# Nanobody design against an arsenate reductase

The target is arsenate reductase from Alteromonadales.

Target sequence: MTTLYGIKNCDTIKKARKWLEQHNIPFTFHDYRTDGLDTAWLAERIDELGIEALVNKRGTTYRQLGEAQKVAIENQNKQETLELLIAMPAMIKRPLLRYQDKSYLGFKADQYASLFNAN

Starting nanobody, numbered sequentially along the chain: QVQLQESGGGLVQPGGSLRLSCAASGLTVSIHLIGWFRQAPGKEREFVAMINGFRGTTDYADSVKGRFTISRDNGKNTVYLQMDSLKPEDTAVYYCAAGPADTEGYRLEKEYLSWGQGTQVTVSS

The two are predicted to dock like this:
Amino acid sequence: MTTLYGIKNCDTIKKARKWLEQHNIPFTFHDYRTDGLDTAWLAERIDELGIEALVNKRGTTYRQLGEAQKVAIENQNKQETLELLIAMPAMIKRPLLRYQDKSYLGFKADQYASLFNAN
Amino acid sequence: QVQLQESGGGLVQPGGSLRLSCAASGLTVSIHLIGWFRQAPGKEREFVAMINGFRGTTDYADSVKGRFTISRDNGKNTVYLQMDSLKPEDTAVYYCAAGPADTEGYRLEKEYLSWGQGTQVTVSS
């Protein structure tokens, strides 16, 4: 099962969806804002990928956080980071591809080609 | 587990006031989008008010502007809806709802992923 996670109307999401469609890869798209964001699922992604890899620090949402919230993320406080990401999914790096029980962050066409052609 | 529990509903005469409370657990109201919706008998559920904790914004349906005020108490993790100058057309079940704070669609039910059970407000003489 192939699932692409992110936020609808994001440029990198559109590129990833277009690539999968053009290469006839069946997939489901999961929009964090409208399809839900399960706390246990996200906690597993933090365990798998780490807070540093998973958190998008370059967007306006991260920059608008209070100092204590930024410190909690920098200190890798799992519980507070979970709460912040649930409340503001724009801080989850996107797309997140789930394929064969593994997660992949970001969209690069050569990476996707390697993942799906090798199978 | 996210839980939202409304309270403060009841029977009130036209022109009266009520204060609804939405106590939250499993999420932090100060960083979430919290909305109030209502459903009158035979009508679709409609947007009433929202408070966006992260963006620091509020908004109201035109029908309640100037009469209703949304606020929060972060220490109690609770959102309030102060309803003044109540009219018979305000009679409805009022629902508290929560969703992601980084949405633009806060008037749409689908943007809210957690809902309370509702509290009845009846405005009648």

All structures and binding outcomes here are computed predictions, not laboratory measurements.

## CDR1

Problem: In the first round, what does the nanobody swap Thr28→Val do?

Solution: It is predicted to be harmless but no help, and is not kept. Threonine only grazes the target's Glu83. The similarly sized valine rests against it more closely, to no evident benefit.

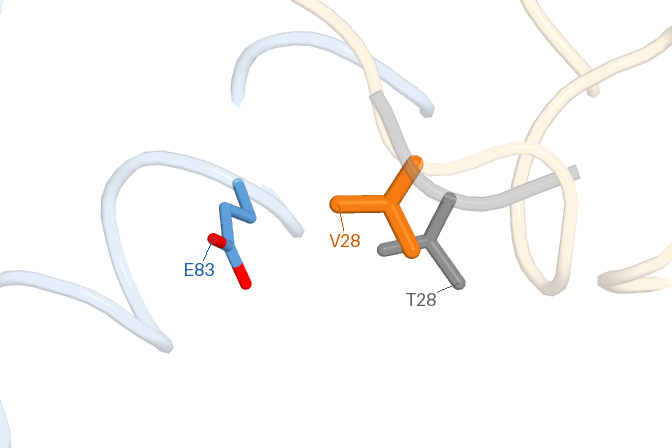
Thr28→Val beside Glu83, with the old side chain gray, the new one orange and target residues blue. Here and below, any dashes link polar atoms that lie close in one sampled model; only those that persist from model to model count as bonds in the text.

Problem: How does Ile31→His fare?

Solution: Predicted affinity falls sharply. Isoleucine lies against Glu83, Leu84 and Ala87 on a target helix, whereas the histidine variant cannot be placed reliably. A polar ring probably suits this largely nonpolar patch poorly.

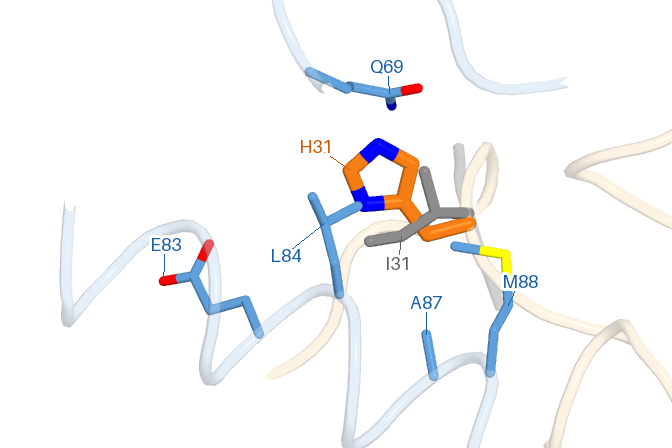
Ile31→His near the target's Glu83, Leu84 and Ala87.

Problem: What about His32→Lys, next door?

Solution: The modelled interface deteriorates badly. The nanobody's His32 sits against the target's Ala87, and with lysine no dependable binding position emerges. A flexible, charged chain may cover alanine's methyl group less well than a ring.

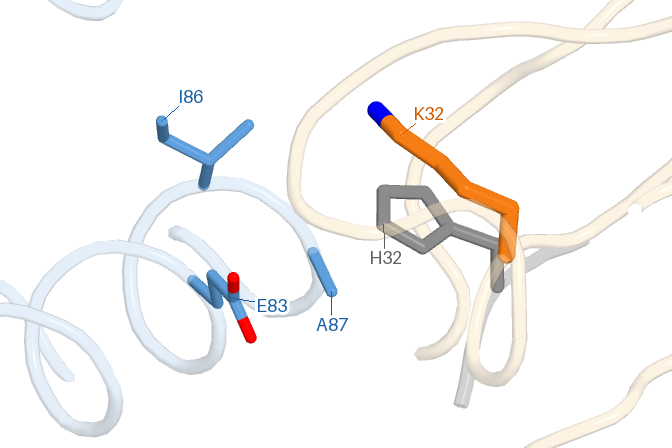
His32→Lys near the target's Glu83, Ile86 and Ala87.

## CDR2

Problem: What follows from Phe54→Lys?

Solution: Predicted binding is much weaker. Phenylalanine nestles against the target's Thr61, Gln64, Leu65 and Met88, while the lysine variant has no trustworthy placement. Burying a charge beside leucine and methionine is likely costly.

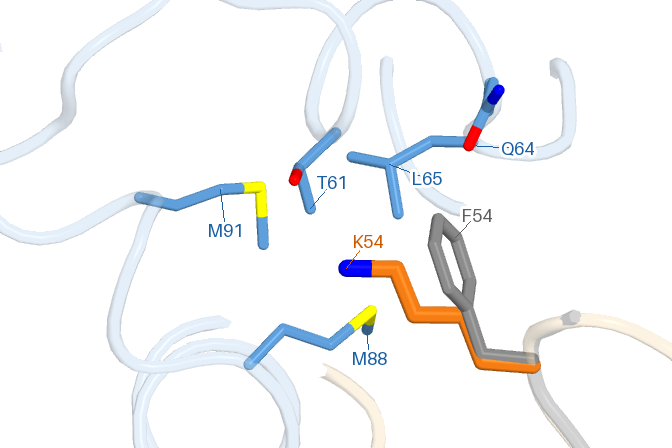
Phe54→Lys, laid onto the parent's pose, near the target's Thr61, Gln64, Leu65 and Met88.

Problem: And Phe54→Leu?

Solution: It scores below the parent sequence, the best design so far. Leucine still meets the target's Gln64, Leu65 and Met88 but loses Thr61. Nonpolar character seems to preserve most of the fit, with the larger ring needed to complete it.

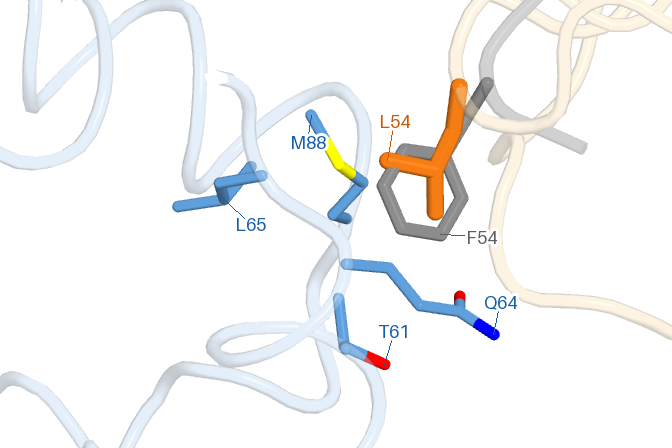
Phe54→Leu among the target's Thr61, Gln64, Leu65 and Met88.

## CDR3 and the neighbouring loops

Problem: What happens with Asp102→Glu/Leu113→Asp, both in CDR3?

Solution: The pair is predicted to be very harmful. The nanobody's Asp102 forms a salt bridge with the target's Arg33, hydrogen-bonds to it through its own backbone, touches Met88 and hydrogen-bonds to Ala90's backbone. Leu113 only brushes the target's Tyr32, Arg33, Thr34 and Gly36. The variant's position is uncertain. Glutamate may be too long for this network, but either swap could be responsible.

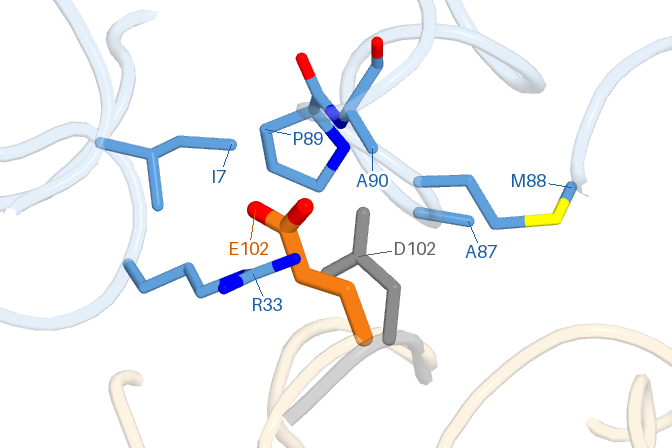
Asp102→Glu, laid onto the parent's pose, near the target's Arg33, Met88 and Ala90.

Problem: How does Phe54→Asp/Asp102→Gly, spanning CDR2 and CDR3, compare?

Solution: It scores far below the parent sequence. No convincing complex is modelled. A charge replaces the ring beside the target's Leu65 and Met88, while glycine cannot form the salt bridge to Arg33. Their effects cannot be separated.

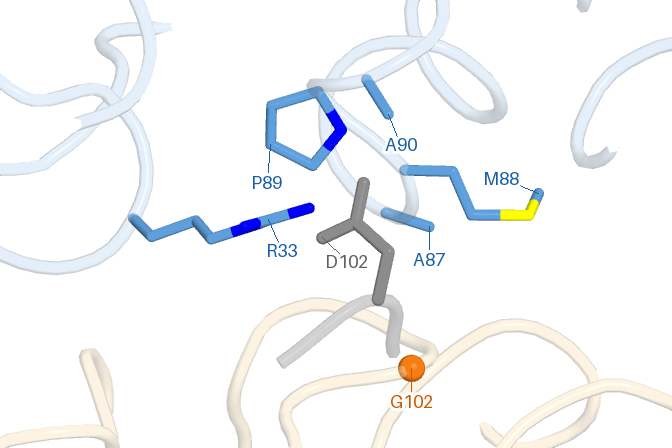
Asp102→Gly, laid onto the parent's pose, with the target's Arg33 and Ala87 to Ala90.

Problem: What if the pair is Ile31→Thr/Asp102→Gly?

Solution: Predicted affinity drops steeply, and the docking is again unreliable. Threonine offers less nonpolar surface to the target's Leu84 and Ala87, and glycine removes the charge facing Arg33. Either or both may matter.

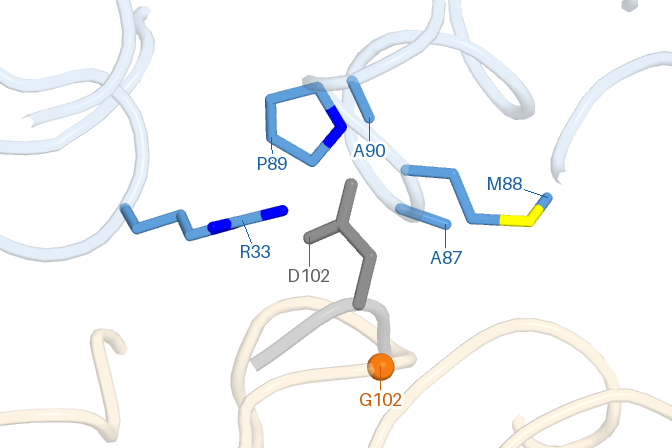
Asp102→Gly from this pair, laid onto the parent's pose, near the target's Arg33 and Ala90.

Problem: What does Asp102→Val do alone?

Solution: The modelled interface deteriorates severely, leaving no credible binding position. Valine is close to aspartate in size, but its side chain can neither pair with the target's Arg33 nor hydrogen-bond to Ala90's backbone. This single swap points to a need for polar chemistry.

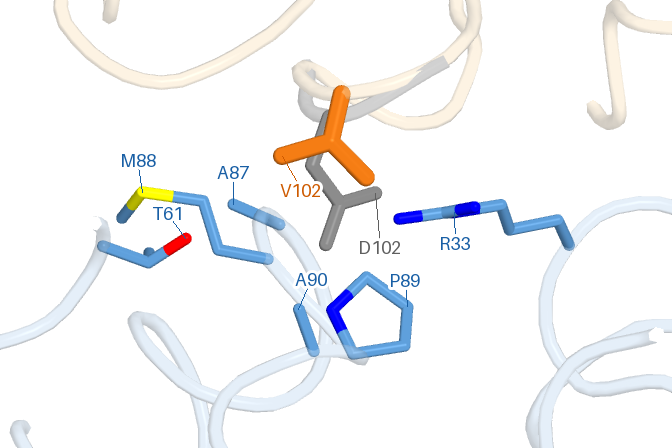
Asp102→Val, laid onto the parent's pose, near the target's Arg33, Met88 and Ala90.

Problem: How does the bulkier Asp102→Trp fare?

Solution: Predicted binding is far weaker, with no dependable placement. Tryptophan gives up the salt bridge to the target's Arg33 and may also crowd Met88 and Ala90.

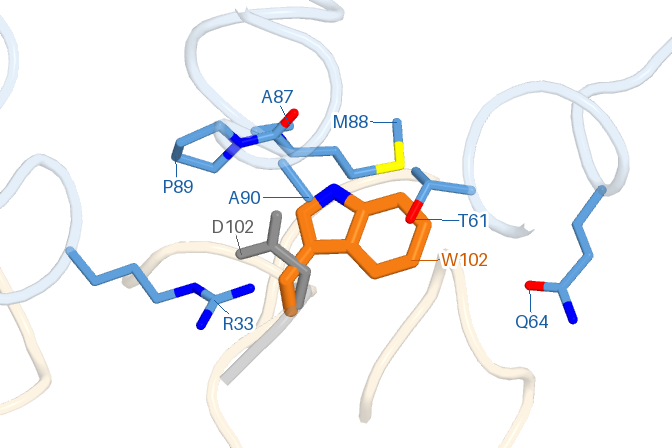
Asp102→Trp, laid onto the parent's pose, near the target's Arg33, Thr61, Met88 and Ala90.

Problem: And Asp102→Ile?

Solution: This too is predicted to be very harmful, and the pose is uncertain. Uncharged replacements of differing sizes all fare badly, suggesting that bulk cannot substitute for a carboxylate facing the target's Arg33.

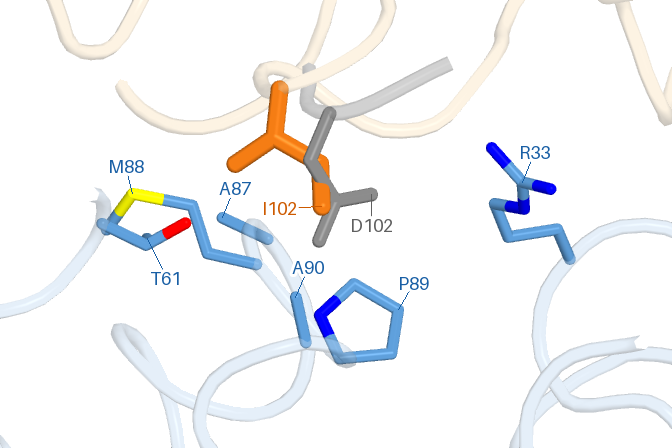
Asp102→Ile near the target's Arg33, Met88 and Ala90.

## The helix beside CDR1

Problem: What comes of Ile31→Val?

Solution: Predicted affinity falls. Valine keeps the contact with the target's Ala87 but loses Glu83 and Leu84. Being one carbon shorter, it apparently lacks the reach to span the patch.

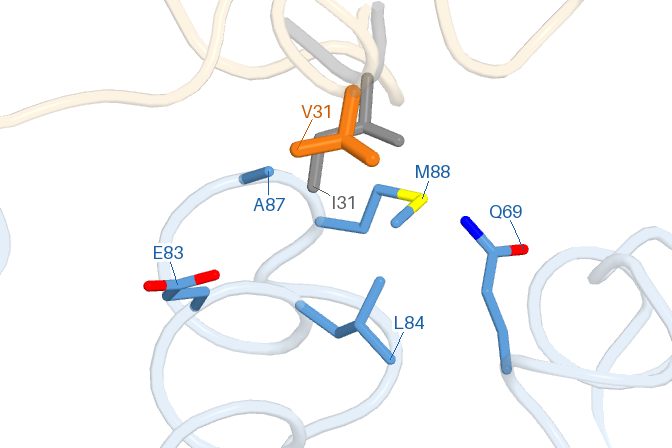
Ile31→Val near the target's Glu83, Leu84 and Ala87.

## The far end of CDR3

Problem: What is the effect of Glu111→Tyr?

Solution: The modelled interface improves greatly, and this variant becomes the parent sequence. Glutamate hardly reaches the target's Thr34, whereas tyrosine lies against both Arg33 and Thr34. The nanobody's Lys110 now meets Thr34 too. A broad ring plausibly gives these side chains a better surface to rest on.

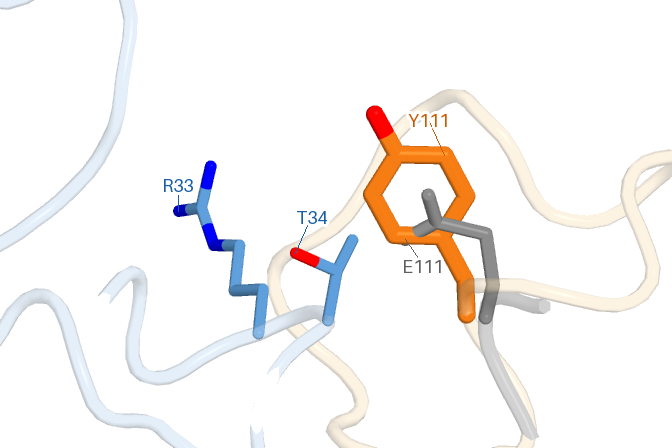
Glu111→Tyr beside the target's Arg33 and Thr34.

Problem: With Tyr111 in place, what does Leu113→Phe do?

Solution: It scores far below the new parent sequence. Leucine now rests on the target's Thr34 and Gly36, and phenylalanine leaves them for Ile86. The nanobody's Thr28 gains a hydrogen bond to the target's Glu83, but this apparently cannot offset the lost contacts.

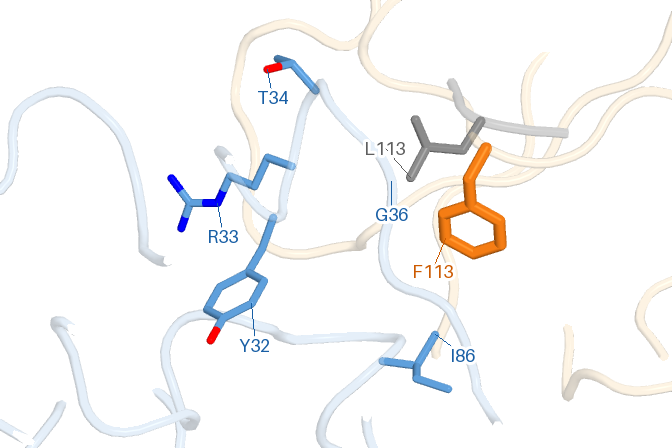
Leu113→Phe with the target's Thr34, Gly36 and Ile86.

## CDR1 and CDR2

Problem: How does Ile31→Leu/His32→Phe compare with the parent sequence?

Solution: Predicted binding is stronger, and both swaps are carried forward. In the parent, Ile31 touches the target's Glu83 and Ala87, while Leu31 touches Glu83 and Leu84. Phe32 extends histidine's contact with Ala87 to Glu83 and Ile86. The nanobody's Thr28 also gains backbone and side-chain hydrogen bonds to Glu83. Fuller nonpolar coverage of the helix is a plausible cause, though neither swap is tested alone.

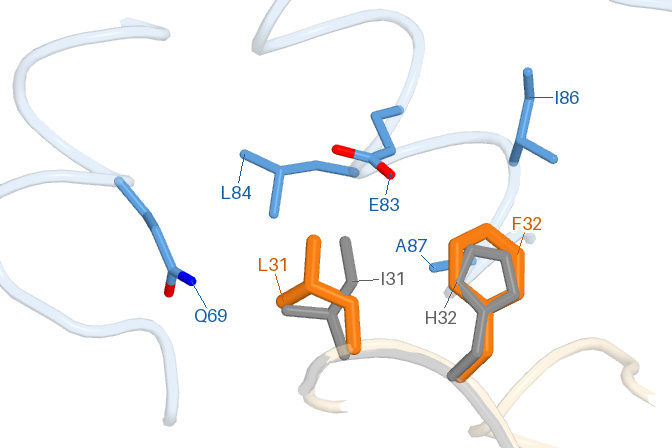
Ile31→Leu/His32→Phe near the target's Glu83, Leu84, Ile86 and Ala87.

Problem: What does Phe54→Asn do on this background?

Solution: Predicted affinity falls a long way. Phenylalanine's close fit against the target's Thr61, Gln64, Leu65 and Met88 gives way to glancing contact with Gln69 and Met88. The nanobody's Leu113 also slips off the target's Gly36. Asparagine is probably too small and polar for this site.

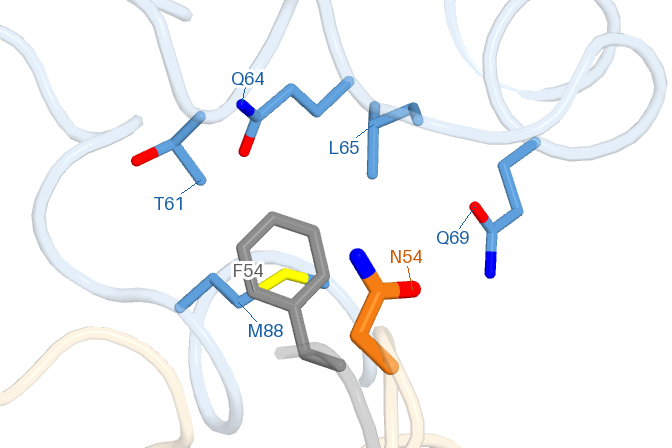
Phe54→Asn near the target's Thr61, Gln64, Leu65, Gln69 and Met88.

## CDR3 and the segment around the target's Thr34

Problem: What results from Leu113→His?

Solution: The swap is predicted to be helpful and is kept. Histidine retains leucine's contacts with the target's Thr34 and Gly36, adds Asp35 and hydrogen-bonds to Arg33's backbone. Given the phenylalanine result, the benefit likely comes from a compact ring that can hydrogen-bond, rather than from aromaticity alone.

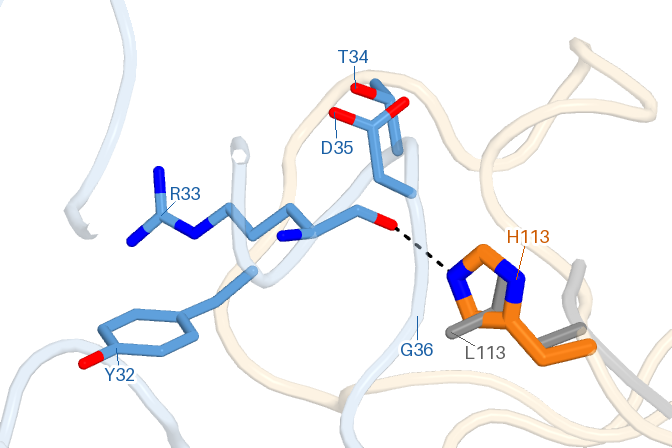
Leu113→His beside the target's Arg33, Thr34, Asp35 and Gly36.

## What this target wants from a binder

The best design carries Ile31→Leu/His32→Phe/Glu111→Tyr/Leu113→His. It scores far above the starting nanobody, and its interface is modelled with confidence.

Final sequence: QVQLQESGGGLVQPGGSLRLSCAASGLTVSLFLIGWFRQAPGKEREFVAMINGFRGTTDYADSVKGRFTISRDNGKNTVYLQMDSLKPEDTAVYYCAAGPADTEGYRLEKYYHSWGQGTQVTVSS

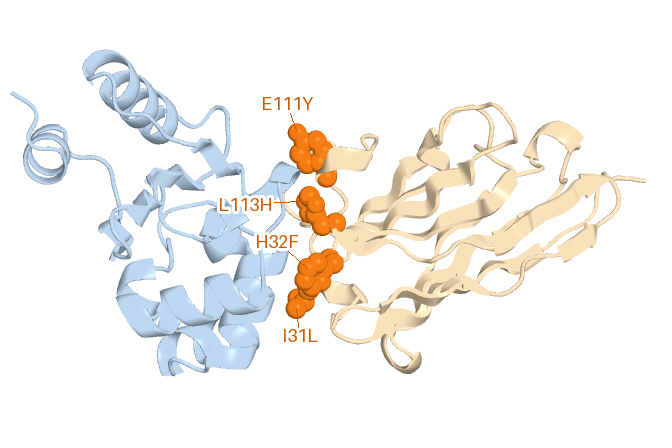
The final complex, with the target pale blue, the nanobody pale orange and the changed side chains as orange spheres.

In CDR1, the predictions favor nonpolar coverage of the target's helix from Glu83 to Ala87, supplied by Leu31 and Phe32 together, with Thr28 hydrogen-bonding to Glu83. In CDR2, they favor the large nonpolar ring of Phe54 against the target's Thr61, Gln64, Leu65 and Met88.

In CDR3, they favor Asp102's carboxylate for the target's Arg33, Tyr111's broad ring against Arg33 and Thr34, and a hydrogen-bonding His113 along Arg33 to Gly36. The nanobody's Pro100 rests on the target's Arg33 and Pro89, and its Ala101 makes a backbone hydrogen bond with Ala87, but neither is varied.

The predictions argue against histidine or the shorter valine at nanobody position 31, lysine at 32, smaller or polar side chains at 54, nonpolar replacements at 102 and phenylalanine at 113.